Side-chain choices in a minibinder against a UbiC transcription regulator-associated domain protein

The target was a UbiC transcription regulator-associated domain protein, possibly just one domain of it: MISFDKINPTSEIQSALNLSTSDSVFKLVRLRYVDTAPIVEVTTYIPTKLVPDLNKIDFSQASLYDELRKRNLPVTHVTRKLEVKKASSTISKTLKIKENDPVFYFHSYGDTKKDQKIEYSIATYRGDLNSFIIDLNIN

The starting design was this 88-residue minibinder: GKKRVRVILPLKAEVEGDKLYASLEGIYVYIEVDDDDDDDDLRVVIDITYDPDTVLLTIIITVYDDDDDDDDPVSEIIEIDLGSRPDQ

Here is the predicted structure of the unmutated complex.
């Protein structure tokens, strides 16, 4: 886990999570590895008002979706929008790839109930090491 | 009793000149249940469409649990821009 913060949402985050300027979000930044190679950087935004105790969880040991399920906020519908982009200088250093190497850039929008937004994430995957894994949890 | 469907999408991205493009090299589906007696209760439907006007590949994964017809199915929609744009 790189970081976990509480912030005021930008207009992009407000739109993605149906929030106002008076709301706040938790921001979770994680870097995931296969062996020693970093393969993805994920930034996740969660409305604080829905899960105010989430800052007490150690996400290096815990699954976000499992913690949401425990709170009766299971993610049941996800929309993901994928683009192929060239790696910026910053992301190339983070993922240990060359600047302008291809990366997969995902925006993900998770819902717990009809029209209730619970999770917005932005993920950047290495374009050369990627098997995208989707877990759909039932119950 | 947890039930889970895991879908693996092997995606590759390539750069050719100014073009960026993606390819999907397969779809792998695994069904995991705590109790082997319940594994016949899940139905997985995968819809794949390509729209040449928008250059989008759309994958819709829907899982139905036949034990509970009152609940909405669990679903994911993945929209993939196959890389017709060189830069943004």
């Amino acid at each position: 886990m790189i970081s976990f913060d509480k912030i005021n949402p930008t207009s992009e985050i407000q739109s993605a999570l149906n929030l106002s300027t008076s709301d706040s979000v938790f921001k979770l930044v994680r870097l995931r590895y296969v062996d020693t190679a970093p393969i993805v950087e994920v930034t996740t935004y969660i409305p604080t008002k829905l899960v105010p105790d989430l800052n007490k969880i150690d996400f290096s040991q815990a699954s976000l979706y499992d913690e949401l399920r425990k709170r009766n906020l299971p993610v049941t519908h996800v929309t993901r929008k994928l683009e192929v982009k060239k790696a910026s200088s910053t992301i190339s250093k983070t993922l240990k790839i060359k600047e302008n190497d291809p990366v997969f850039y995902f925006h993900s929008y998770g819902d717990t109930k009809k029209d209730q937004k619970i999770e917005y994430s932005i993920a950047t995957y290495r374009g050369d090491l990627n098997s995208f894994i989707i877990d759909l949890n039932i119950n | 009793g947890k039930k889970r469907v895991r879908v693996i999408l092997p995606l590759k991205a390539e750069v050719e000149g100014d073009k960026l493009y993606a390819s999907l090299e397969g779809i792998y589906v695994y069904i995991e249940v705590d109790d082997d007696d319940d594994d016949d209760d899940l139905r997985v439907v995968i819809d794949i469409t390509y729209d040449p006007d928008t250059v989008l590949l759309t994958i819709i994964i829907t899982v139905y649990d036949d034990d509970d017809d009152d609940d909405d199915p669990v679903s994911e929609i993945i929209e993939i821009d196959l890389g017709s744009r060189p830069d943004q």

The site centred on two target strands, Thr76 to Lys86 and Ser131 to Asn137. The binder's fifth strand paired backbone to backbone with the former and its first strand with the latter, while target Pro102 and Phe104 lay alongside. Nothing was measured here, and every structure and effect on binding came from a prediction model.

Relative to the starting design, p.Glu76Asp was predicted to bind better. Glu76, in the binder's fifth strand, had formed a salt bridge with target Arg80 and touched Val78, Ile134 and Leu136. Aspartate kept the bridge and traded the Leu136 contact for packing against Arg80, so the shorter acid may have sat more comfortably beside the arginine. The mutation was kept.

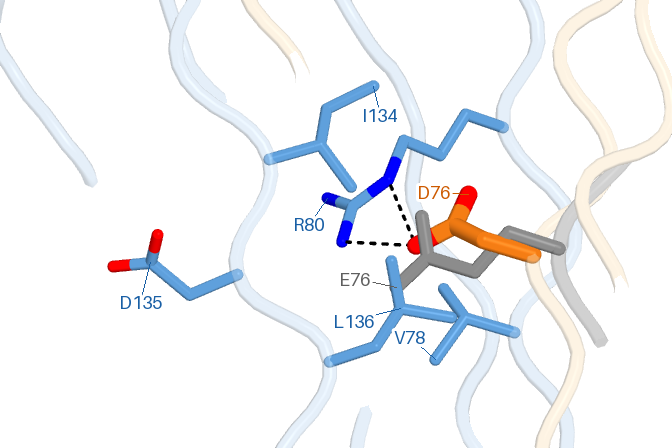
Close-up of p.Glu76Asp, with the old side chain gray, the new one orange, and target Val78, Arg80, Ile134, Asp135 and Leu136 blue. These views use one predicted model apiece and draw its polar contacts as dashes; the description keeps to bonds found in a majority of the models.

With p.Ala22Val + p.Leu42Ile in place, predicted binding stayed about level with the best design so far. Second-strand Val22 added target Val84 to an existing Phe104 contact, and third-strand Ile42 met target Ile138 as leucine had, while binder Val74 lost Ile138. Neither mutation was kept.

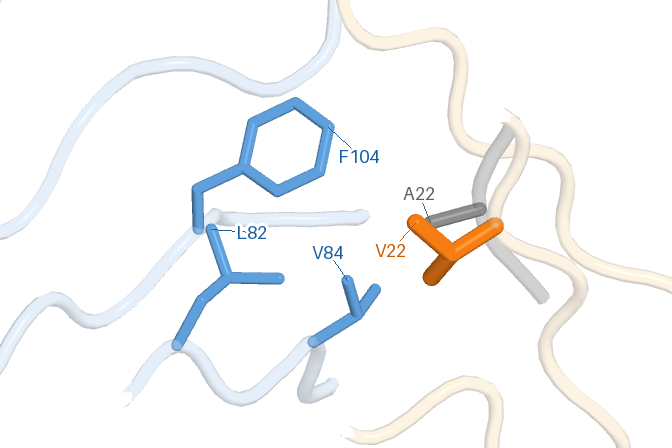
Binder p.Ala22Val beside target Leu82, Val84 and Phe104.

The pair p.Ala13Ile + p.Pro73Ile seemed to help binding in the model. First-strand Ala13 had touched target Pro102, Phe104 and Gly127, and isoleucine also reached Val84 and Val103, plausibly filling this hydrophobic patch better. In the fifth strand, Ile73 rested on target Ile138, whereas proline had only grazed Thr76 and His77. Both mutations went forward, though this mutant alone could not separate their effects.

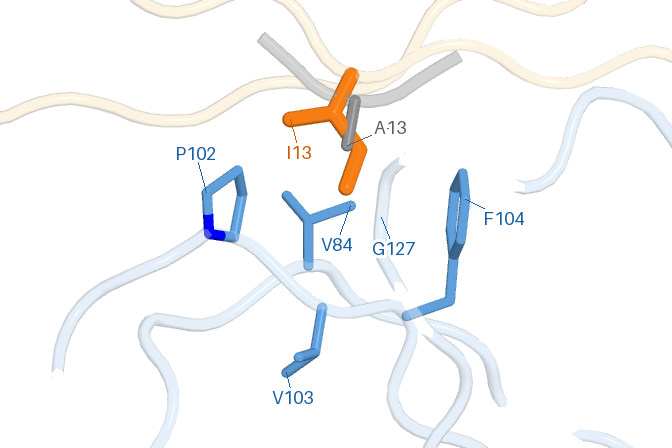
Binder p.Ala13Ile among target Val84, Pro102, Val103, Phe104 and Gly127.

Given p.Ile13Ala + p.Asp76Glu, the model expected greatly diminished binding. Alanine no longer reached target Val103 or Gly127, and glutamate kept its salt bridge to target Arg80 but stopped packing against it. Either reversion could have contributed, and Ile13 and Asp76 stayed.

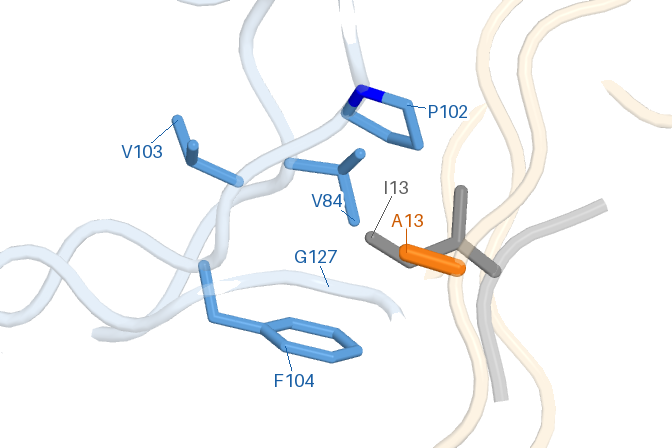
Binder p.Ile13Ala with target Val84, Pro102, Val103, Phe104 and Gly127.

With p.Val7Phe + p.Leu9Ser + p.Leu11Tyr + p.Ile78Asp applied, predicted binding was sharply reduced, and the binder could not be placed reliably. Its Val7 and Leu9 had paired with the target backbone, Leu11 had covered target Leu82, Phe104 and Phe132, and Ile78 had leaned on target Ile134. Adding bulk, polarity and charge to this greasy region probably disrupted it, but no single mutation could be blamed. All were dropped.

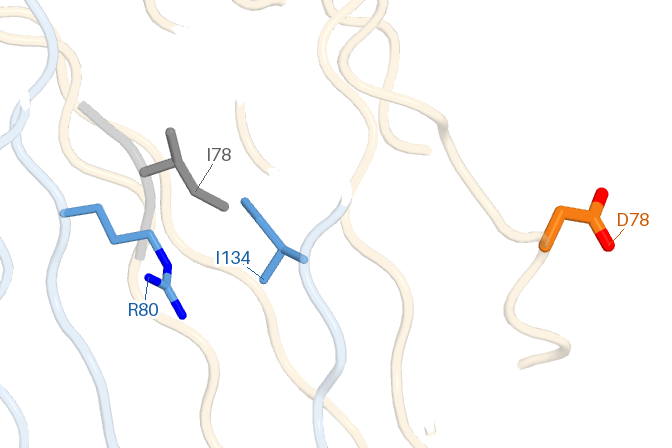
Binder p.Ile78Asp, laid onto the earlier design's pose, with target Arg80 and Ile134.

Relative to the best design so far, p.Asp81Asn was predicted to bind about the same. This fifth-strand residue kept its backbone hydrogen bond to target Leu82 and its packing against Glu83. Removing a negative charge beside that glutamate brought no evident benefit, so Asp81 remained.

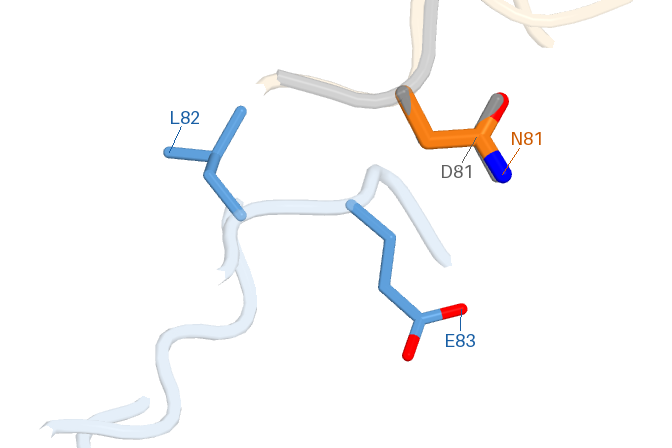
Binder p.Asp81Asn next to target Leu82 and Glu83.

With p.Glu25Val in place, computed binding fell. Neither side chain at this second-strand position made lasting contact with the target, and small shifts elsewhere did not clearly explain the loss. Glu25 was retained.

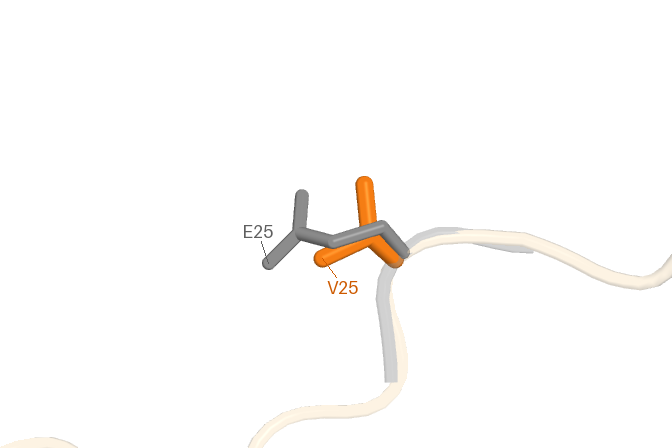
Binder p.Glu25Val, with no target residue near enough to draw.

The pair p.Asp72His + p.Ser75His seemed to hurt modelled binding badly. Asp72, in a binder loop, had hydrogen bonded to target His77 and formed a salt bridge with Lys114, and histidine did neither. Binder His75 preserved the strand pairing and added packing on target His77. Losing the acid or crowding His77 might have been responsible, and both mutations were discarded.

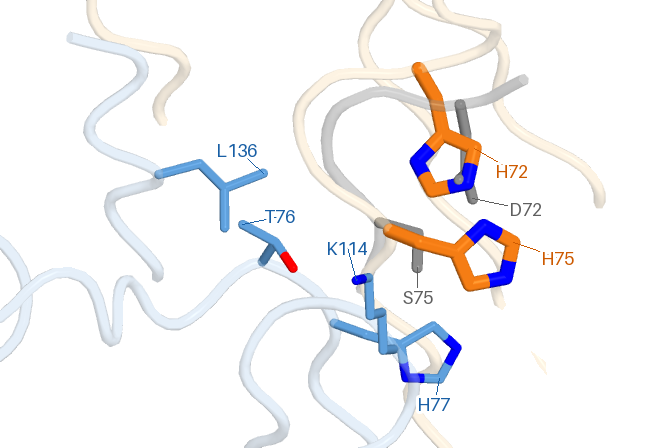
Binder p.Asp72His + p.Ser75His with target Thr76, His77, Lys114 and Leu136.

Given p.Ile73Pro, the model expected essentially unaltered binding. Proline gave up target Ile138 and only brushed Thr76, and binder Asp72 let go of target His77. Since undoing this mutation cost so little, the earlier gain from the pair probably came from Ile13. The best design so far still carried Ile73.

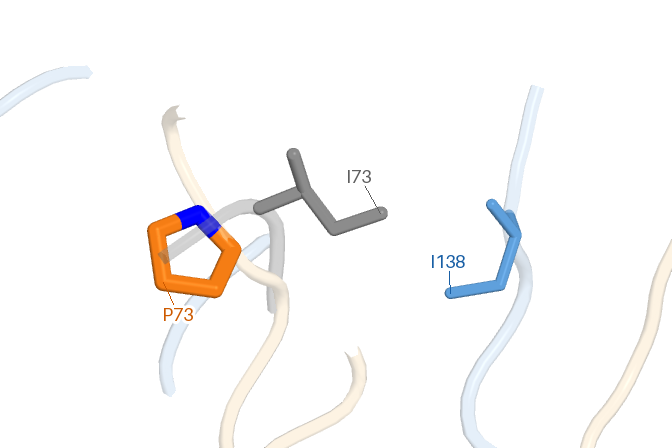
Binder p.Ile73Pro near target Ile138.

With p.Pro10Phe applied, predicted binding was enhanced. Pro10, in the binder's first strand, had scarcely reached target Asn130 and Ser131, whereas phenylalanine lay against Ser131. Proline also lacks a backbone NH and fits strands poorly, so its removal may have steadied the pairing strand. Phe10 was carried forward.

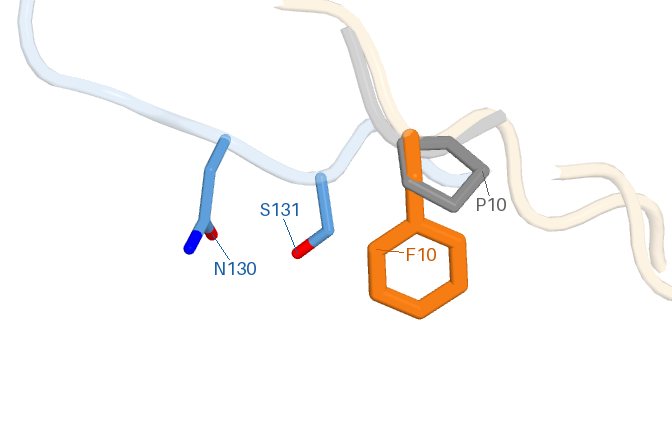
Binder p.Pro10Phe beside target Asn130 and Ser131.

Relative to the best design so far, p.Val63Asn + p.Ser84Tyr was predicted to bind far worse. Fourth-strand Val63 had lightly touched target Leu136 and Ile138, which asparagine did not, and binder loop position 84 had no steady contact either way. Binder Gly1 and Asp18 also lost hydrogen bonds to target Asn139 and Lys86, respectively. A polar amide may have suited the hydrophobic surroundings poorly, but it was not tested alone. Neither mutation was kept.

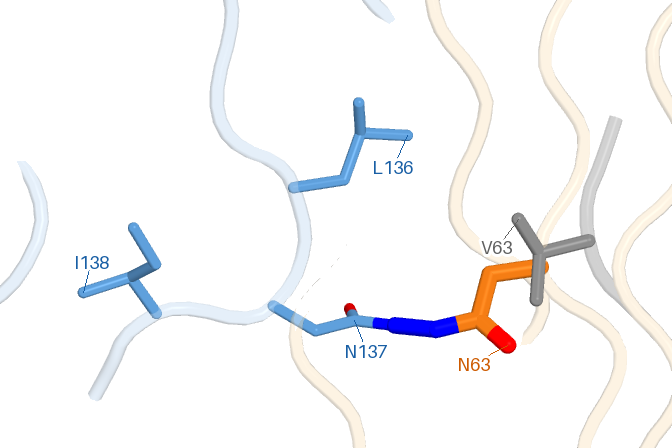
Binder p.Val63Asn with target Leu136, Asn137 and Ile138.

With p.Ile13Ala + p.Asp76Glu in place again, now alongside Phe10, predicted binding fell. Alanine lost target Pro102, Val103 and Gly127, while glutamate kept all of aspartate's contacts and added target Ile134. That pattern suggested, without proving, that the underfilled patch around binder position 13 mattered. Both reversions were again dropped.

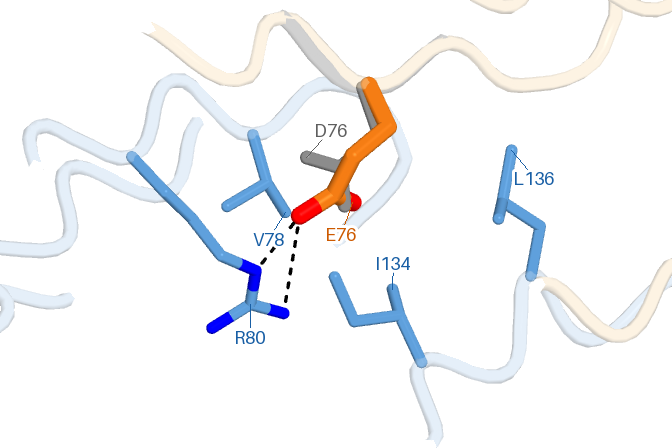
Binder p.Asp76Glu with target Val78, Arg80, Ile134 and Leu136.

The combination p.Leu24Tyr + p.Ile48Lys + p.Ile77Thr + p.Asp87Asn seemed to help binding in the model. Only fifth-strand position 77 steadily touched the target, and threonine, like isoleucine, paired with target Val78 and Arg80 and lay against Thr79. Elsewhere, binder Val7 gained packing on target Ile134, as did binder Asp72 on target His77. Threonine offers a strand-friendly shape with more polarity, but the contacts did not reveal which mutation helped. All four were kept.

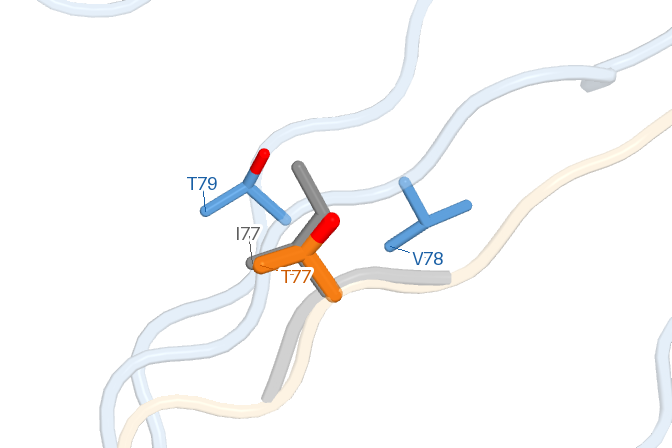
Binder p.Ile77Thr beside target Val78 and Thr79.

Given p.Ser23Pro + p.Thr77Ile, the model expected much weaker binding. Binder position 77 kept the same contacts, and position 23 had no steady ones before or after. Proline within the binder's second strand could have distorted its sheet, although the loss of threonine may also have counted. The mutant was set aside.

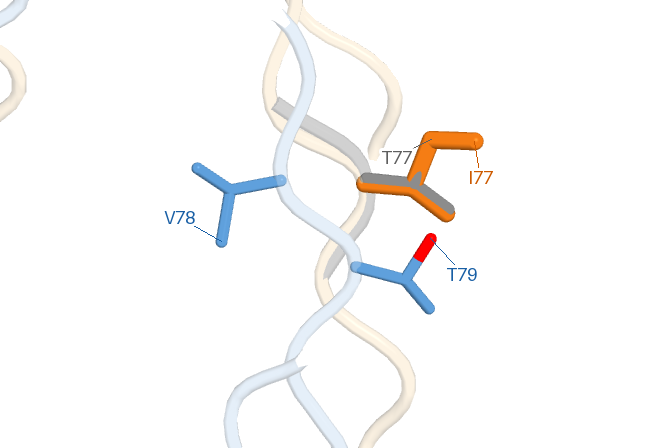
Binder p.Thr77Ile beside target Val78 and Thr79.

With p.Val55Asn applied, predicted binding was roughly maintained. This fourth-strand position made no lasting target contact as either residue, which fitted the lack of effect. Val55 stayed.

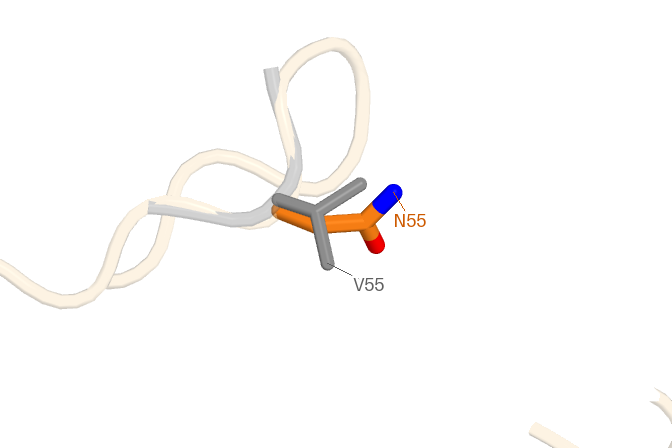
Binder p.Val55Asn, with no target residue close enough to show.

Relative to the best design so far, p.Arg6His + p.Ser75Leu + p.Glu79Ile + p.Asp81Thr was predicted to bind far worse, and no dependable arrangement of the complex emerged. Binder Arg6 had formed a salt bridge with target Asp135 and touched Ile133. The other three had paired with the target backbone along the fifth strand, with Glu79 also against target Lys81. Lost charge complementarity was one possible cause, and none of the mutations went forward.

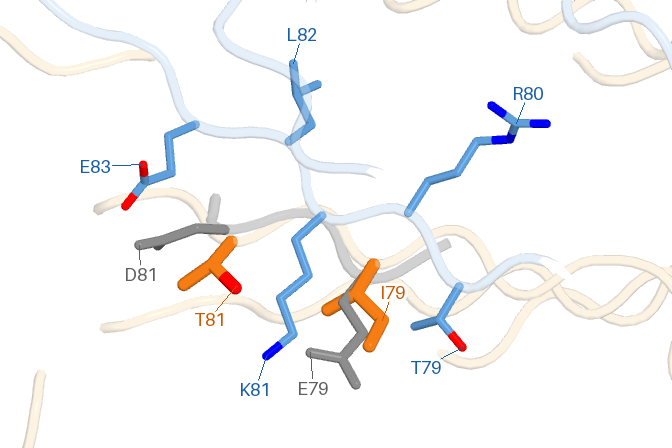
Binder p.Glu79Ile + p.Asp81Thr along target Thr79, Arg80, Lys81, Leu82 and Glu83.

With p.Val5Leu in place, computed binding fell. Leucine kept the first-strand backbone bond to target Leu136 and added packing on Leu136 and Ile138, but binder Val7 and Ile78 both stopped packing on target Ile134. The longer side chain may have gained its contacts at its neighbours' expense, and Val5 was retained.

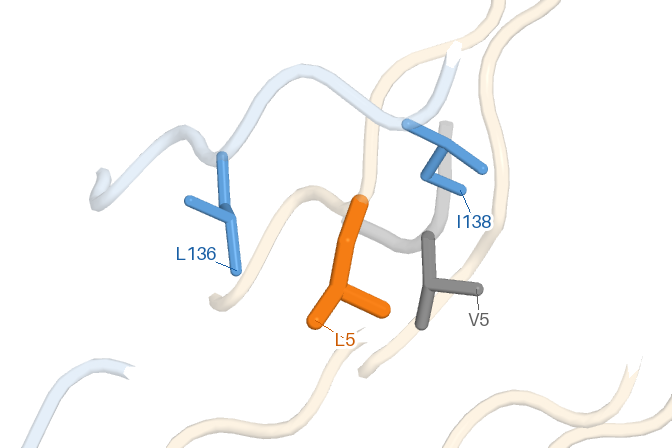
Binder p.Val5Leu with target Leu136 and Ile138.

Another pass on p.Asp81Asn seemed binding-neutral in the model. The backbone bond to target Leu82 survived while the Glu83 packing disappeared, suggesting that this position contributed mainly through its backbone. Asp81 stayed.

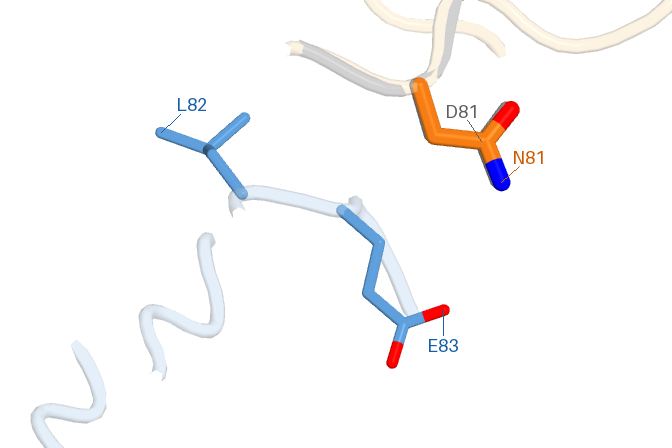
Binder p.Asp81Asn with target Leu82 and Glu83.

The best design overall carried p.Pro10Phe + p.Ala13Ile + p.Leu24Tyr + p.Ile48Lys + p.Pro73Ile + p.Glu76Asp + p.Ile77Thr + p.Asp87Asn. It was predicted to bind far better than the start, with a confidently modelled interface.

Its sequence was: GKKRVRVILFLKIEVEGDKLYASYEGIYVYIEVDDDDDDDDLRVVIDKTYDPDTVLLTIIITVYDDDDDDDDIVSDTIEIDLGSRPNQ

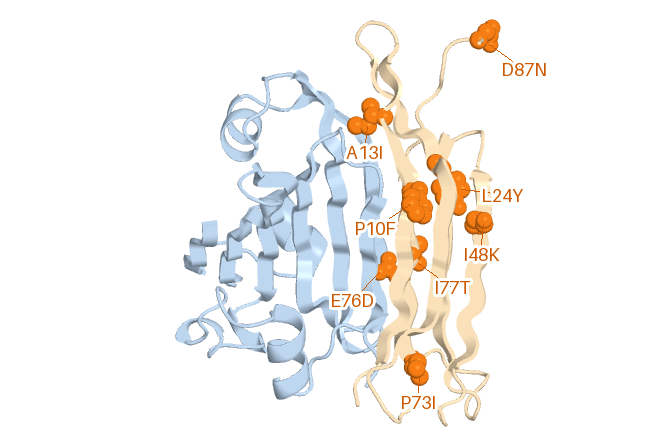
The whole final complex, with the target pale blue, the binder pale orange and side chains that differ from the start as orange spheres.

Taken together, the predictions favored a binder that paired with both target strands, through binder residues 3 to 11 and 75 to 81, and backed that pairing with well-fitted hydrophobic side chains. These included isoleucine at 13 for the patch around target Val84, Pro102 and Phe104, leucine at 11 beside it, and Val7 and Ile78 against target Ile134. Phenylalanine was preferred to proline at binder position 10, and valine to leucine at 5. Among polar contacts, the favored designs had a short acid at 76 for target Arg80, and retained Arg6 for target Asp135 and Asp72 near target His77. Binder position 73 tolerated proline, and 81 tolerated asparagine.

The predictions disfavored mutants that shrank position 13, put polar residues at 9, 63 or 78, removed the charges at 6, 72 or 79, or placed proline at 23, although each of those changes came with others. Extra contacts alone did not ensure better predicted binding, and a position away from the interface, such as Glu25, was not automatically free to change.